A binder for this site on a phage tail assembly protein from Endozoicomonas faced a mixed chemical problem: exposed aromatic and aliphatic side chains lay among closely spaced acids and bases, on a mostly helical surface. All binding outcomes and structures here were computed, not measured.

Target sequence, possibly a single domain: MSEAETYPTYQAISIQLEAPRELDNKPLSELTMRPPTTSDVVIAQSQAQNPIHKDVLLYANLTNTTEDFIQSLAFYDFKQLERAFDTFMCRVSEHVDRRALFLPKPSAATASGN

Starting minibinder, 82 residues: GLFLNAEELAGLSERQQAREIRFFEAEVRRFREQRPYLRAGNAEEVRAYREEYLEAFEQLRERYPDEENRERYEEIERALDQ

Folding the sequences together gives this model.
Amino acid sequence: MSEAETYPTYQAISIQLEAPRELDNKPLSELTMRPPTTSDVVIAQSQAQNPIHKDVLLYANLTNTTEDFIQSLAFYDFKQLERAFDTFMCRVSEHVDRRALFLPKPSAATASGN
Amino acid sequence: GLFLNAEELAGLSERQQAREIRFFEAEVRRFREQRPYLRAGNAEEVRAYREEYLEAFEQLRERYPDEENRERYEEIERALDQ
């Protein structure tokens, strides 16, 4: 059996934007954050002018977007990225549990069966 | 969602509950540290976000009222009161 099937892993998180924005003239309503590596964090820290700027650089890289795009997000959406990032700071079992909170919920008023 | 509702909180194991309180405390502390760098144009969004934190905090405290958490809850309350 493969080792991946035996153990949970850190997995990308999809974030539904409350206020969609355009990137390269295309509307985006969803971002995907890949699991960070230590290098991702170190690079953002080394380039940053202040703590918020570090997060802007980091999230842009992890979501494959741009600094300007991340800066254009509604503050609520920026905090959603922050929360997604924080799930990777947990043990992998906790990450899996908290990642599930970003998935569409079956009992939501707008959910009609995914 | 950004915050856990009462049903989601009830579904957490004891270890997850303790971690949720610490996670919430860290998020509030980070929010407080970020305020000096926020642009004035975000003021209404920041206020709305703070109100959502307050609602989530009330649900968290009601669900996990244990005395061992009281000091941590007081620190969270002070940070949100800004």
């Amino acid at each position: 059996m493969s080792e991946a099937e035996t153990y949970p892993t850190y997995q990308a998180i999809s974030i539904q934007l409350e206020a969609p924005r355009e990137l390269d003239n295309k509307p985006l309503s969803e971002l995907t954050m890949r699991p960070p590596t230590t290098s991702d964090v170190v690079i953002a820290q080394s380039q940053a002018q202040n703590p918020i700027h570090k997060d802007v650089l980091l999230y842009a890289n992890l979501t494959n977007t741009t600094e300007d795009f991340i800066q254009s997000l509604a503050f609520y959406d920026f905090k959603q990225l922050e929360r997604a990032f924080d799930t990777f700071m947990c043990r992998v079992s906790e990450h899996v549990d908290r990642r599930a909170l970003f998935l569409p919920k079956p009992s939501a008023a707008t959910a009609s069966g995914n | 969602g950004l915050f856990l509702n009462a049903e989601e909180l009830a579904g957490l194991s004891e270890r997850q509950q303790a971690r949720e309180i610490r996670f919430f405390e860290a998020e509030v502390r980070r929010f407080r540290e970020q305020r000096p760098y926020l642009r004035a144009g975000n003021a209404e969004e920041v206020r709305a976000y703070r109100e959502e934190y307050l609602e989530a905090f009330e649900q968290l405290r009601e669900r996990y009222p244990d005395e061992e958490n009281r000091e941590r809850y007081e620190e969270i309350e002070r940070a949100l009161d800004q």

Each trial mutated the reference, the best design up to that point, and was compared with it. Mutated positions always belong to the binder.

## Trial 1: position 19

Isoleucine in place of Arg19 was predicted to bind better and was kept. On the binder's second helix, arginine had formed a salt bridge with target Glu94; isoleucine lay against the same residue without one. Removing a positive charge near target Arg98 may have outweighed the lost ion pair.

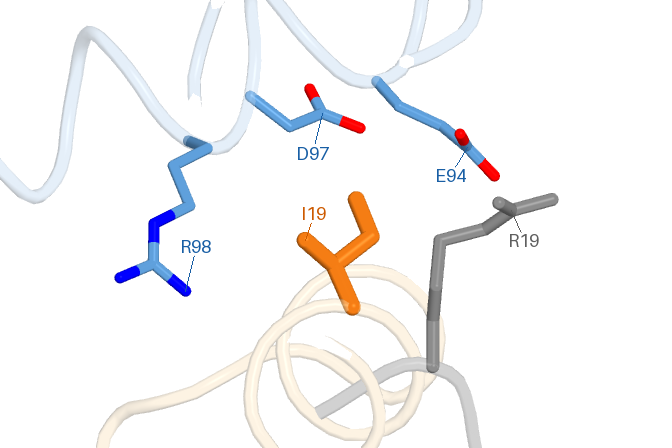
Isoleucine (orange) in place of Arg19 (gray), with target Glu94, Asp97 and Arg98 in blue. Throughout, dashed lines are the polar contacts of just the one model drawn; the discussion ignores those that don't recur across predictions.

## Trial 2: positions 15, 16 and 27

With lysine in place of Arg15, glutamate in place of Gln16 and glycine in place of Glu27, predicted affinity rose, and all three were carried forward. Glu16 settled against target Leu101, while positions 15 and 27 gave up salt bridges to target Asp97 and Arg83, respectively. Those pairs were apparently dispensable, though no single mutation could be credited.

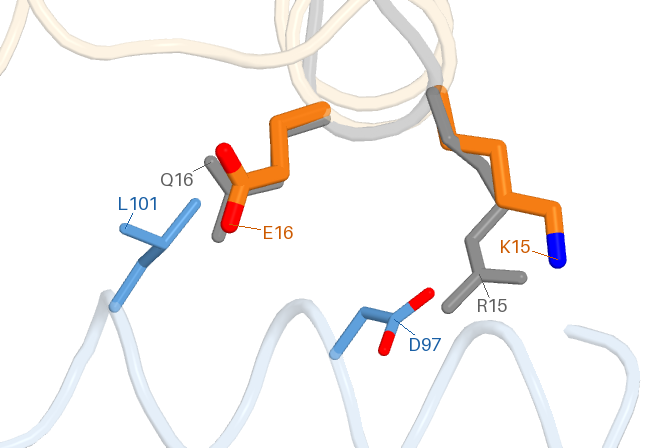
Lysine in place of Arg15 and glutamate in place of Gln16, with target Asp97 and Leu101.

## Trial 3: positions 4 and 18

Arginine in place of both Leu4 and Ala18 was computed to be unfavorable. Arg4, in the opening loop, hydrogen-bonded to the backbone of target Leu101, but Arg18 found no lasting partner. Meanwhile binder Leu12 left target Leu101, and binder Glu20 lost its salt bridge to target Arg98.

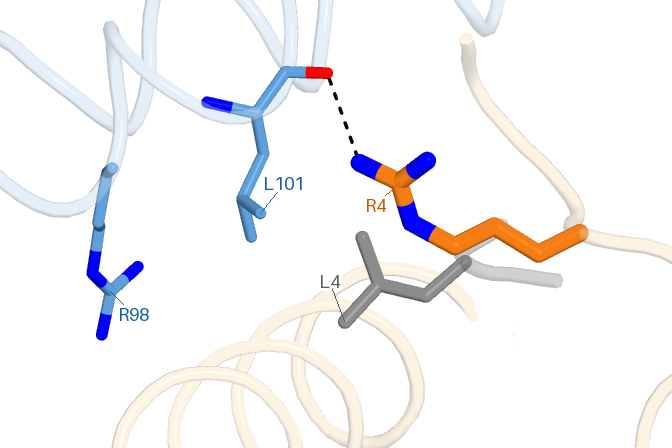
Arginine in place of Leu4, with target Arg98 and Leu101.

## Trial 4: positions 4 and 5

Tyrosine in place of Leu4 and threonine in place of Asn5 brought a large predicted loss. Tyr4 rested on target Leu101, which leucine had only grazed, and position 5 stayed off the interface. Binder Leu12 again lost Leu101, perhaps because the opening loop had rearranged.

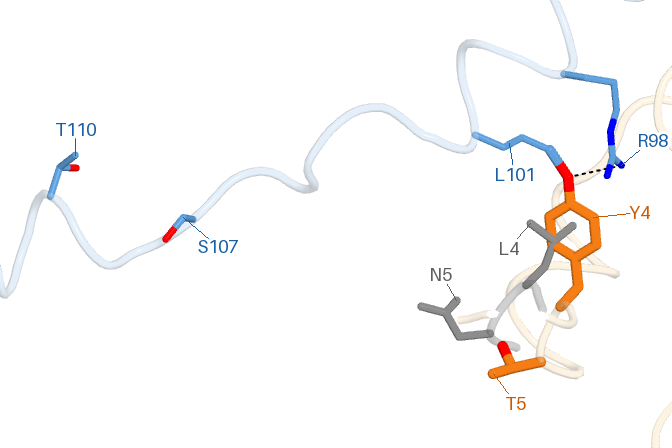
Tyrosine in place of Leu4 and threonine in place of Asn5, with target Arg98 and Leu101.

## Trial 5: positions 8, 12 and 30

Lysine in place of Glu8, with isoleucine in place of both Leu12 and Arg30, was predicted to bind far worse. The variant could not be placed reliably, so its contacts offered no explanation. In the reference, Leu12 had touched target Leu101, and Arg30 had paired with target Glu82 and Asp86, which isoleucine cannot do.

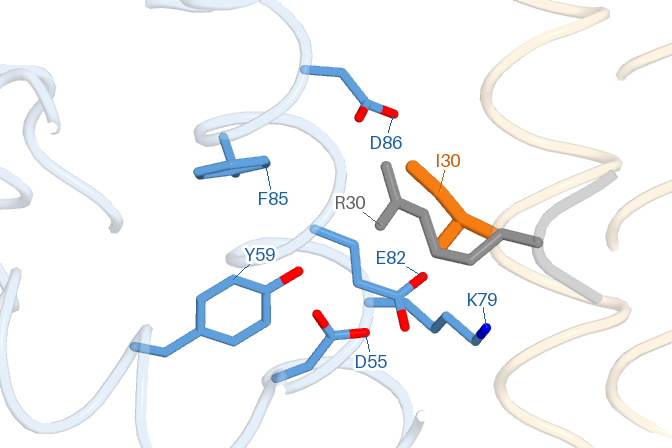
Isoleucine in place of Arg30, overlaid on the reference pose, with target Glu82 and Asp86.

## Trial 6: position 34

With arginine in place of Gln34, predicted affinity fell steeply. Glutamine had hydrogen-bonded to target Lys79 and Glu82. Arginine instead paired with target Asp55 but came close to target Lys54, and the binder shifted. The new salt bridge seemingly could not make up for fitting a long cation into this spot.

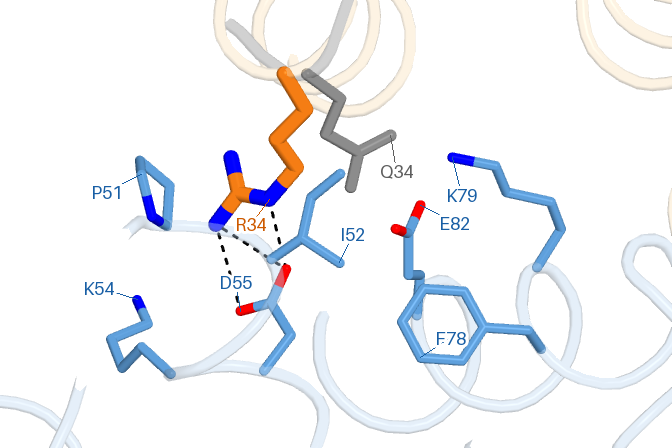
Arginine in place of Gln34, with target Lys54, Asp55, Lys79 and Glu82.

## Trial 7: positions 30 and 42

Methionine in place of Arg30 and tyrosine in place of Asn42 were computed to be strongly unfavorable. Both new side chains reached target Phe75 as the binder moved, but the salt bridges to target Glu82 and Asp86 disappeared. Those pairs may have helped position the second helix.

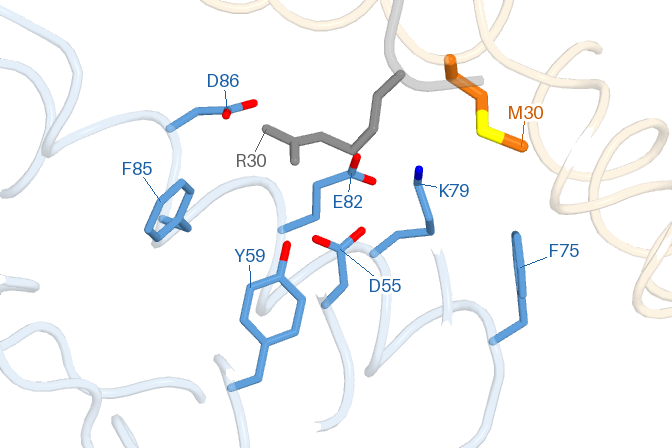
Methionine in place of Arg30, with target Phe75, Glu82 and Asp86.

## Trial 8: positions 46 and 49

Methionine in place of Val46 and glutamine in place of Tyr49 gave a large predicted loss. Both original residues, on the third helix, had pressed against target Phe75. Met46 lost that contact; Gln49 kept it but no longer reached target Lys79. Poorer nonpolar cover for the target's ring was a likely cause.

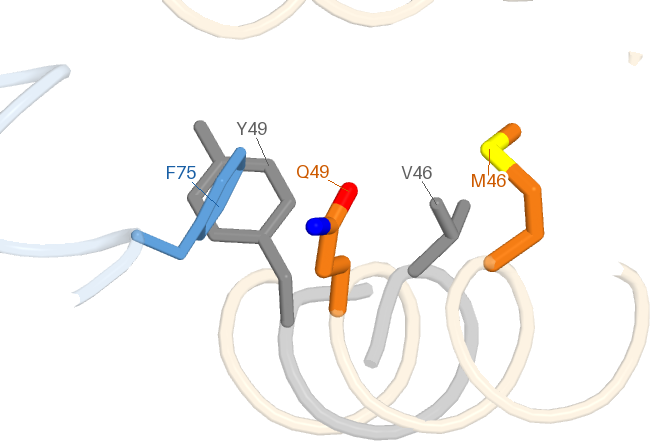
Glutamine in place of Tyr49 and methionine in place of Val46 beside target Phe75, with the old binder overlaid on the new pose.

## Trial 9: positions 4, 5 and 22

Proline in place of Leu4, serine in place of Asn5 and glutamine in place of Arg22 were predicted to bind worse. Neither new loop residue engaged the target, and position 22 traded a salt bridge with target Glu94 for a hydrogen bond to target Arg98. Binder Leu12 once more came away from target Leu101.

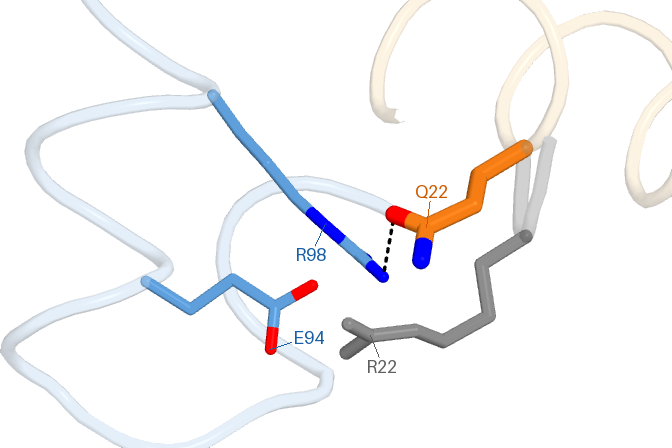
Glutamine in place of Arg22, with target Glu94 and Arg98.

## Trial 10: positions 2 and 34

With phenylalanine in place of Leu2 and tyrosine in place of Gln34, predicted affinity fell sharply. Phe2 kept leucine's partners, while Tyr34 spread over target Pro51, Ile52 and Phe78 and hydrogen-bonded to target Asp55 and Glu82. Binder Leu12 left target Leu101, but the contacts did not explain so large a drop.

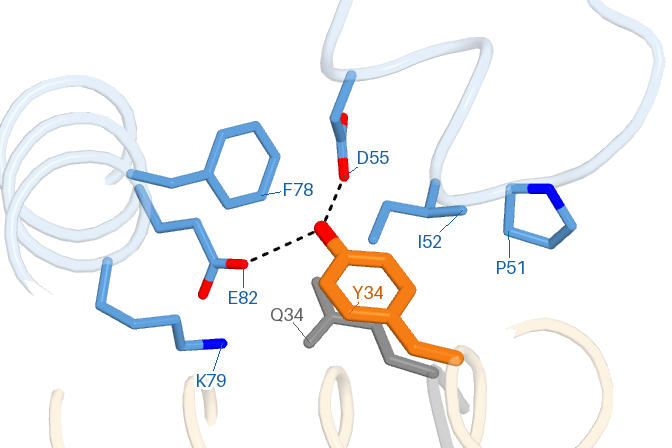
Tyrosine in place of Gln34, with target Pro51, Ile52, Asp55, Phe78 and Glu82.

## Trial 11: positions 19 and 33

Arginine in place of Ile19 and phenylalanine in place of Glu33 were computed to be highly unfavorable, and no reliable binding geometry emerged. Ile19 had lain against target Glu94 and Arg98, and Glu33 had brushed target Pro51. Undoing the first trial probably contributed, while the share due to Phe33 remained unknown.

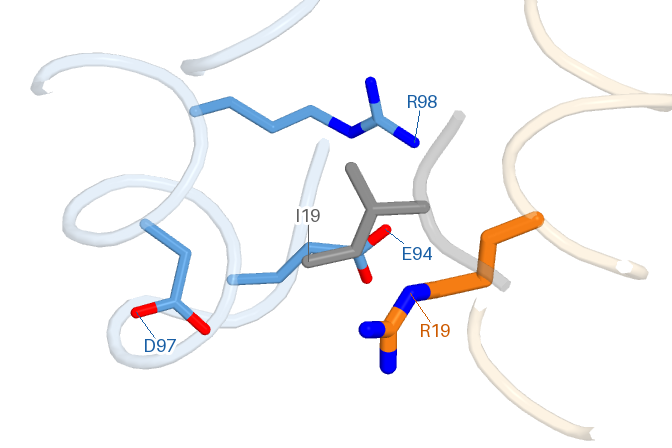
Arginine in place of Ile19, with target Glu94, Asp97 and Arg98.

## Trial 12: positions 34 and 42

Tyrosine in place of Gln34 and tryptophan in place of Asn42 produced a large predicted gain, and the pair entered the reference. Tyr34 again covered target Pro51, Ile52 and Phe78, with hydrogen bonds to target Asp55 and Glu82. On the third helix, Trp42 spanned target Ile52 and Phe75, where asparagine had made no lasting contact. The two rings plausibly buried one hydrophobic patch together. Neither was tested alone, and the contrast with trial 10 showed how much the accompanying mutation mattered.

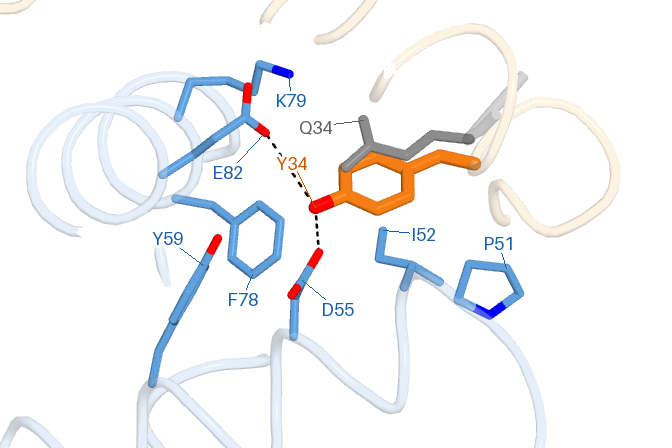
Tyrosine in place of Gln34, with target Pro51, Ile52, Asp55, Tyr59, Phe78 and Glu82.

## Trial 13: positions 22 and 53

Glutamine in place of Arg22 and glutamate in place of Tyr53 were predicted to bind better, and both were retained. Arg22 had paired with target Glu94 but now also sat near the like charge of target Arg98; glutamine hydrogen-bonded to that arginine instead. Position 53 stayed off the interface. Relief of repulsion was plausible but unproven, since Gln22 had accompanied a predicted loss in trial 9, with different companions and an earlier reference.

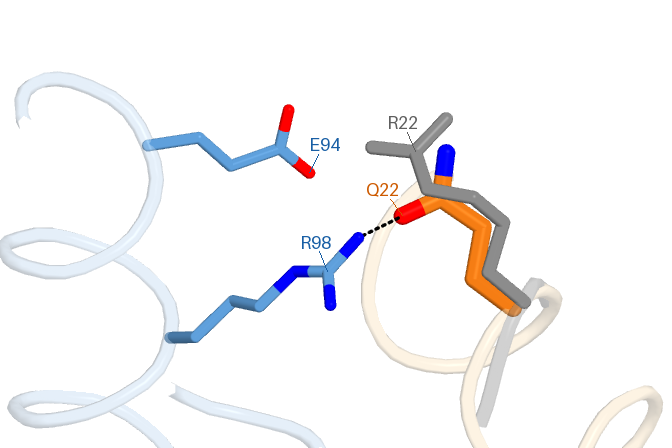
Glutamine in place of Arg22, beside target Glu94 and Arg98.

## Trial 14: positions 20 and 34

Phenylalanine in place of Glu20 and isoleucine in place of Tyr34 left predicted affinity about level, so the reference stood. Position 20 exchanged a salt bridge with target Arg83 for contact with target Leu101. Ile34 retained only target Pro51 and Ile52, and binder Arg30 lost both salt bridges. New nonpolar contact may have offset these losses.

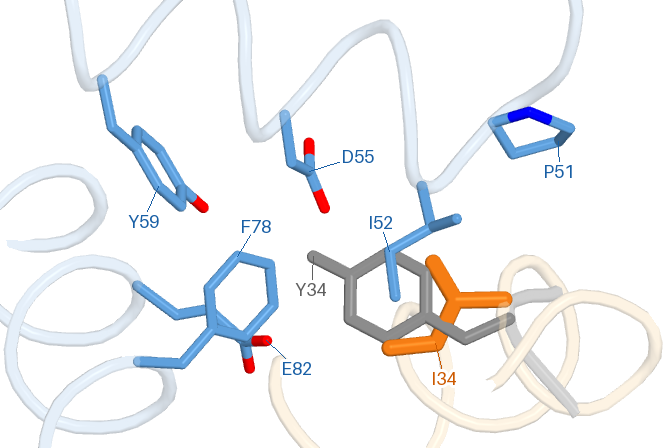
Isoleucine in place of Tyr34, with target Pro51, Ile52, Asp55 and Phe78.

## Trial 15: positions 2 and 3

Glutamate in place of Leu2 and tyrosine in place of Phe3 caused a large predicted loss, with no trustworthy placement of the binder. Leu2 had nestled among target Tyr76, Lys79, Gln80 and Arg83, and Phe3 had also leaned on Tyr76. A carboxylate may have been poorly suited to leucine's packing role.

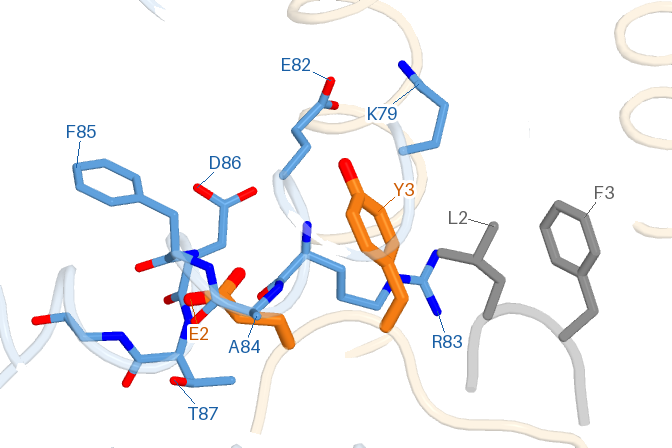
Glutamate in place of Leu2 and tyrosine in place of Phe3, overlaid on the reference pose, with target Lys79, Arg83 and Asp86.

## Trial 16: positions 2 and 23

Phenylalanine in place of Leu2 and arginine in place of Phe23 were predicted to bind much worse. Phe2 moved toward target Phe75 and lost the backbone hydrogen bond to target Arg83. Phe23 had lain across target Arg83, Asp86 and Arg98, whereas arginine met only Arg83, probably at a cost in charge repulsion.

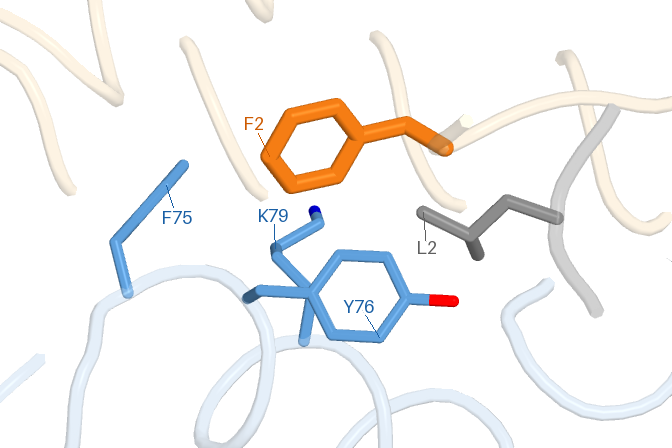
Phenylalanine in place of Leu2 beside target Phe75, Tyr76 and Lys79, with the old binder overlaid on the new pose.

## Trial 17: positions 23 and 49

Leucine in place of Phe23 and tryptophan in place of Tyr49 were computed to be unfavorable. Trp49 kept tyrosine's partners, but Leu23 no longer reached target Asp86, and binder Leu2 lost its backbone hydrogen bond to target Arg83. A flat, neutral ring at position 23 may have suited the target's arginines better.

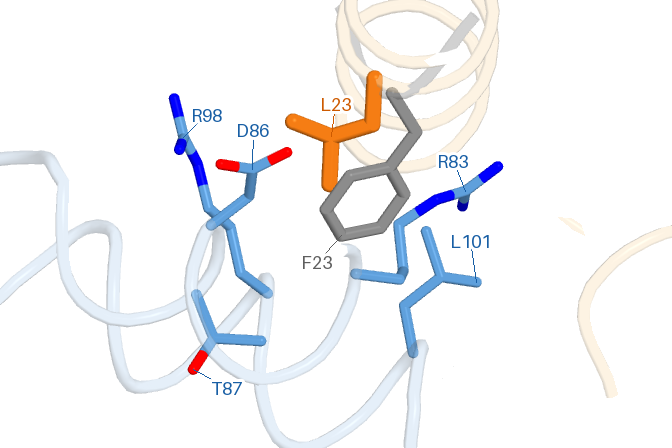
Leucine in place of Phe23, with target Arg83, Asp86 and Arg98.

## Trial 18: positions 3 and 39

With threonine in place of Phe3 and lysine in place of Arg39, predicted affinity fell a long way. The small threonine scarcely reached target Tyr76, and lysine lost arginine's hydrogen bond to target Gln71. Binder Val46 and Tyr49 also withdrew from target Phe75 and Tyr76, respectively, suggesting that these loop mutations loosened the cover over both rings.

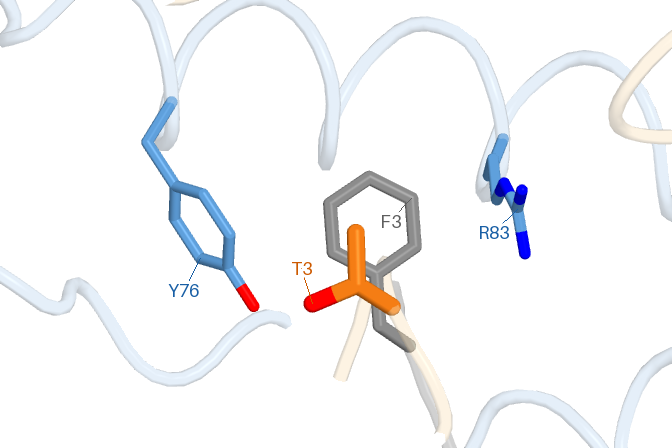
Threonine in place of Phe3, with target Tyr76 and Arg83.

## Trial 19: positions 34 and 60

Arginine in place of Tyr34 and alanine in place of Leu60 led to a large predicted loss. Arg34 formed salt bridges with target Asp55 and Glu82 but gave up target Pro51 and Phe78, and binder Arg30 lost its own pairing with Glu82. This echoed trial 6, although Ala60, away from the interface, might also have weakened the binder's fold.

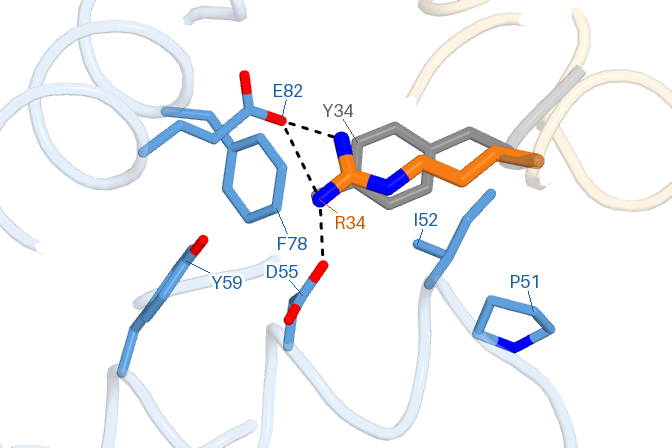
Arginine in place of Tyr34, with target Pro51, Asp55, Phe78 and Glu82.

## What the predictions favored

The best design was that of trial 13, predicted to bind far better than the start, with a confidently modelled interface. It combined Lys15, Glu16, Ile19, Gln22, Gly27, Tyr34, Trp42 and Glu53.

Final sequence: GLFLNAEELAGLSEKEQAIEIQFFEAGVRRFREYRPYLRAGWAEEVRAYREEELEAFEQLRERYPDEENRERYEEIERALDQ

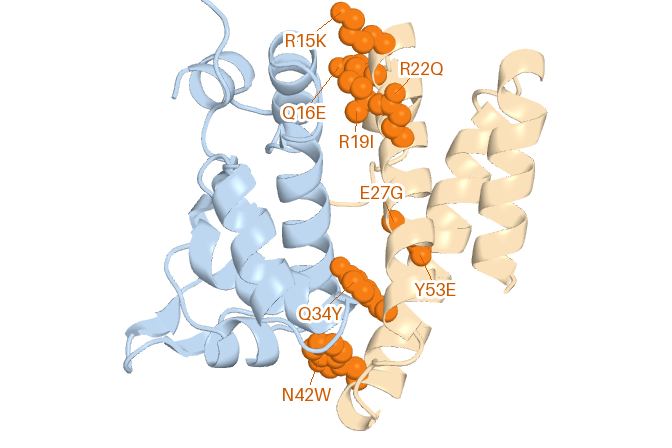
The final complex, with the target pale blue, the binder pale orange and side chains that differ from the start as orange spheres.

The predictions favored broad nonpolar cover of the target's exposed hydrophobic residues. Binder Tyr34 and Trp42 together covered target Pro51, Ile52, Phe75 and Phe78, while binder Val46, Tyr49 and Phe3 gathered around target Phe75 and Tyr76. Leucine at binder position 2 added packing and a backbone hydrogen bond to target Arg83.

Near target Arg83 and Arg98, the predictions preferred uncharged side chains at three binder positions: aliphatic at 19, an amide at 22 and aromatic at 23. Binder Arg30 suited target Glu82 and Asp86, although trial 14 suggested that its salt bridges could be compensated for.

The predictions argued against arginine at binder positions 19 and 34, even where it formed salt bridges, and less directly at 23. Every variant that mutated Leu2, Phe3, Leu4, Arg30 or Tyr49 was also predicted to bind worse, though always with other mutations present, so these binder residues were sensible to preserve without being individually proven essential.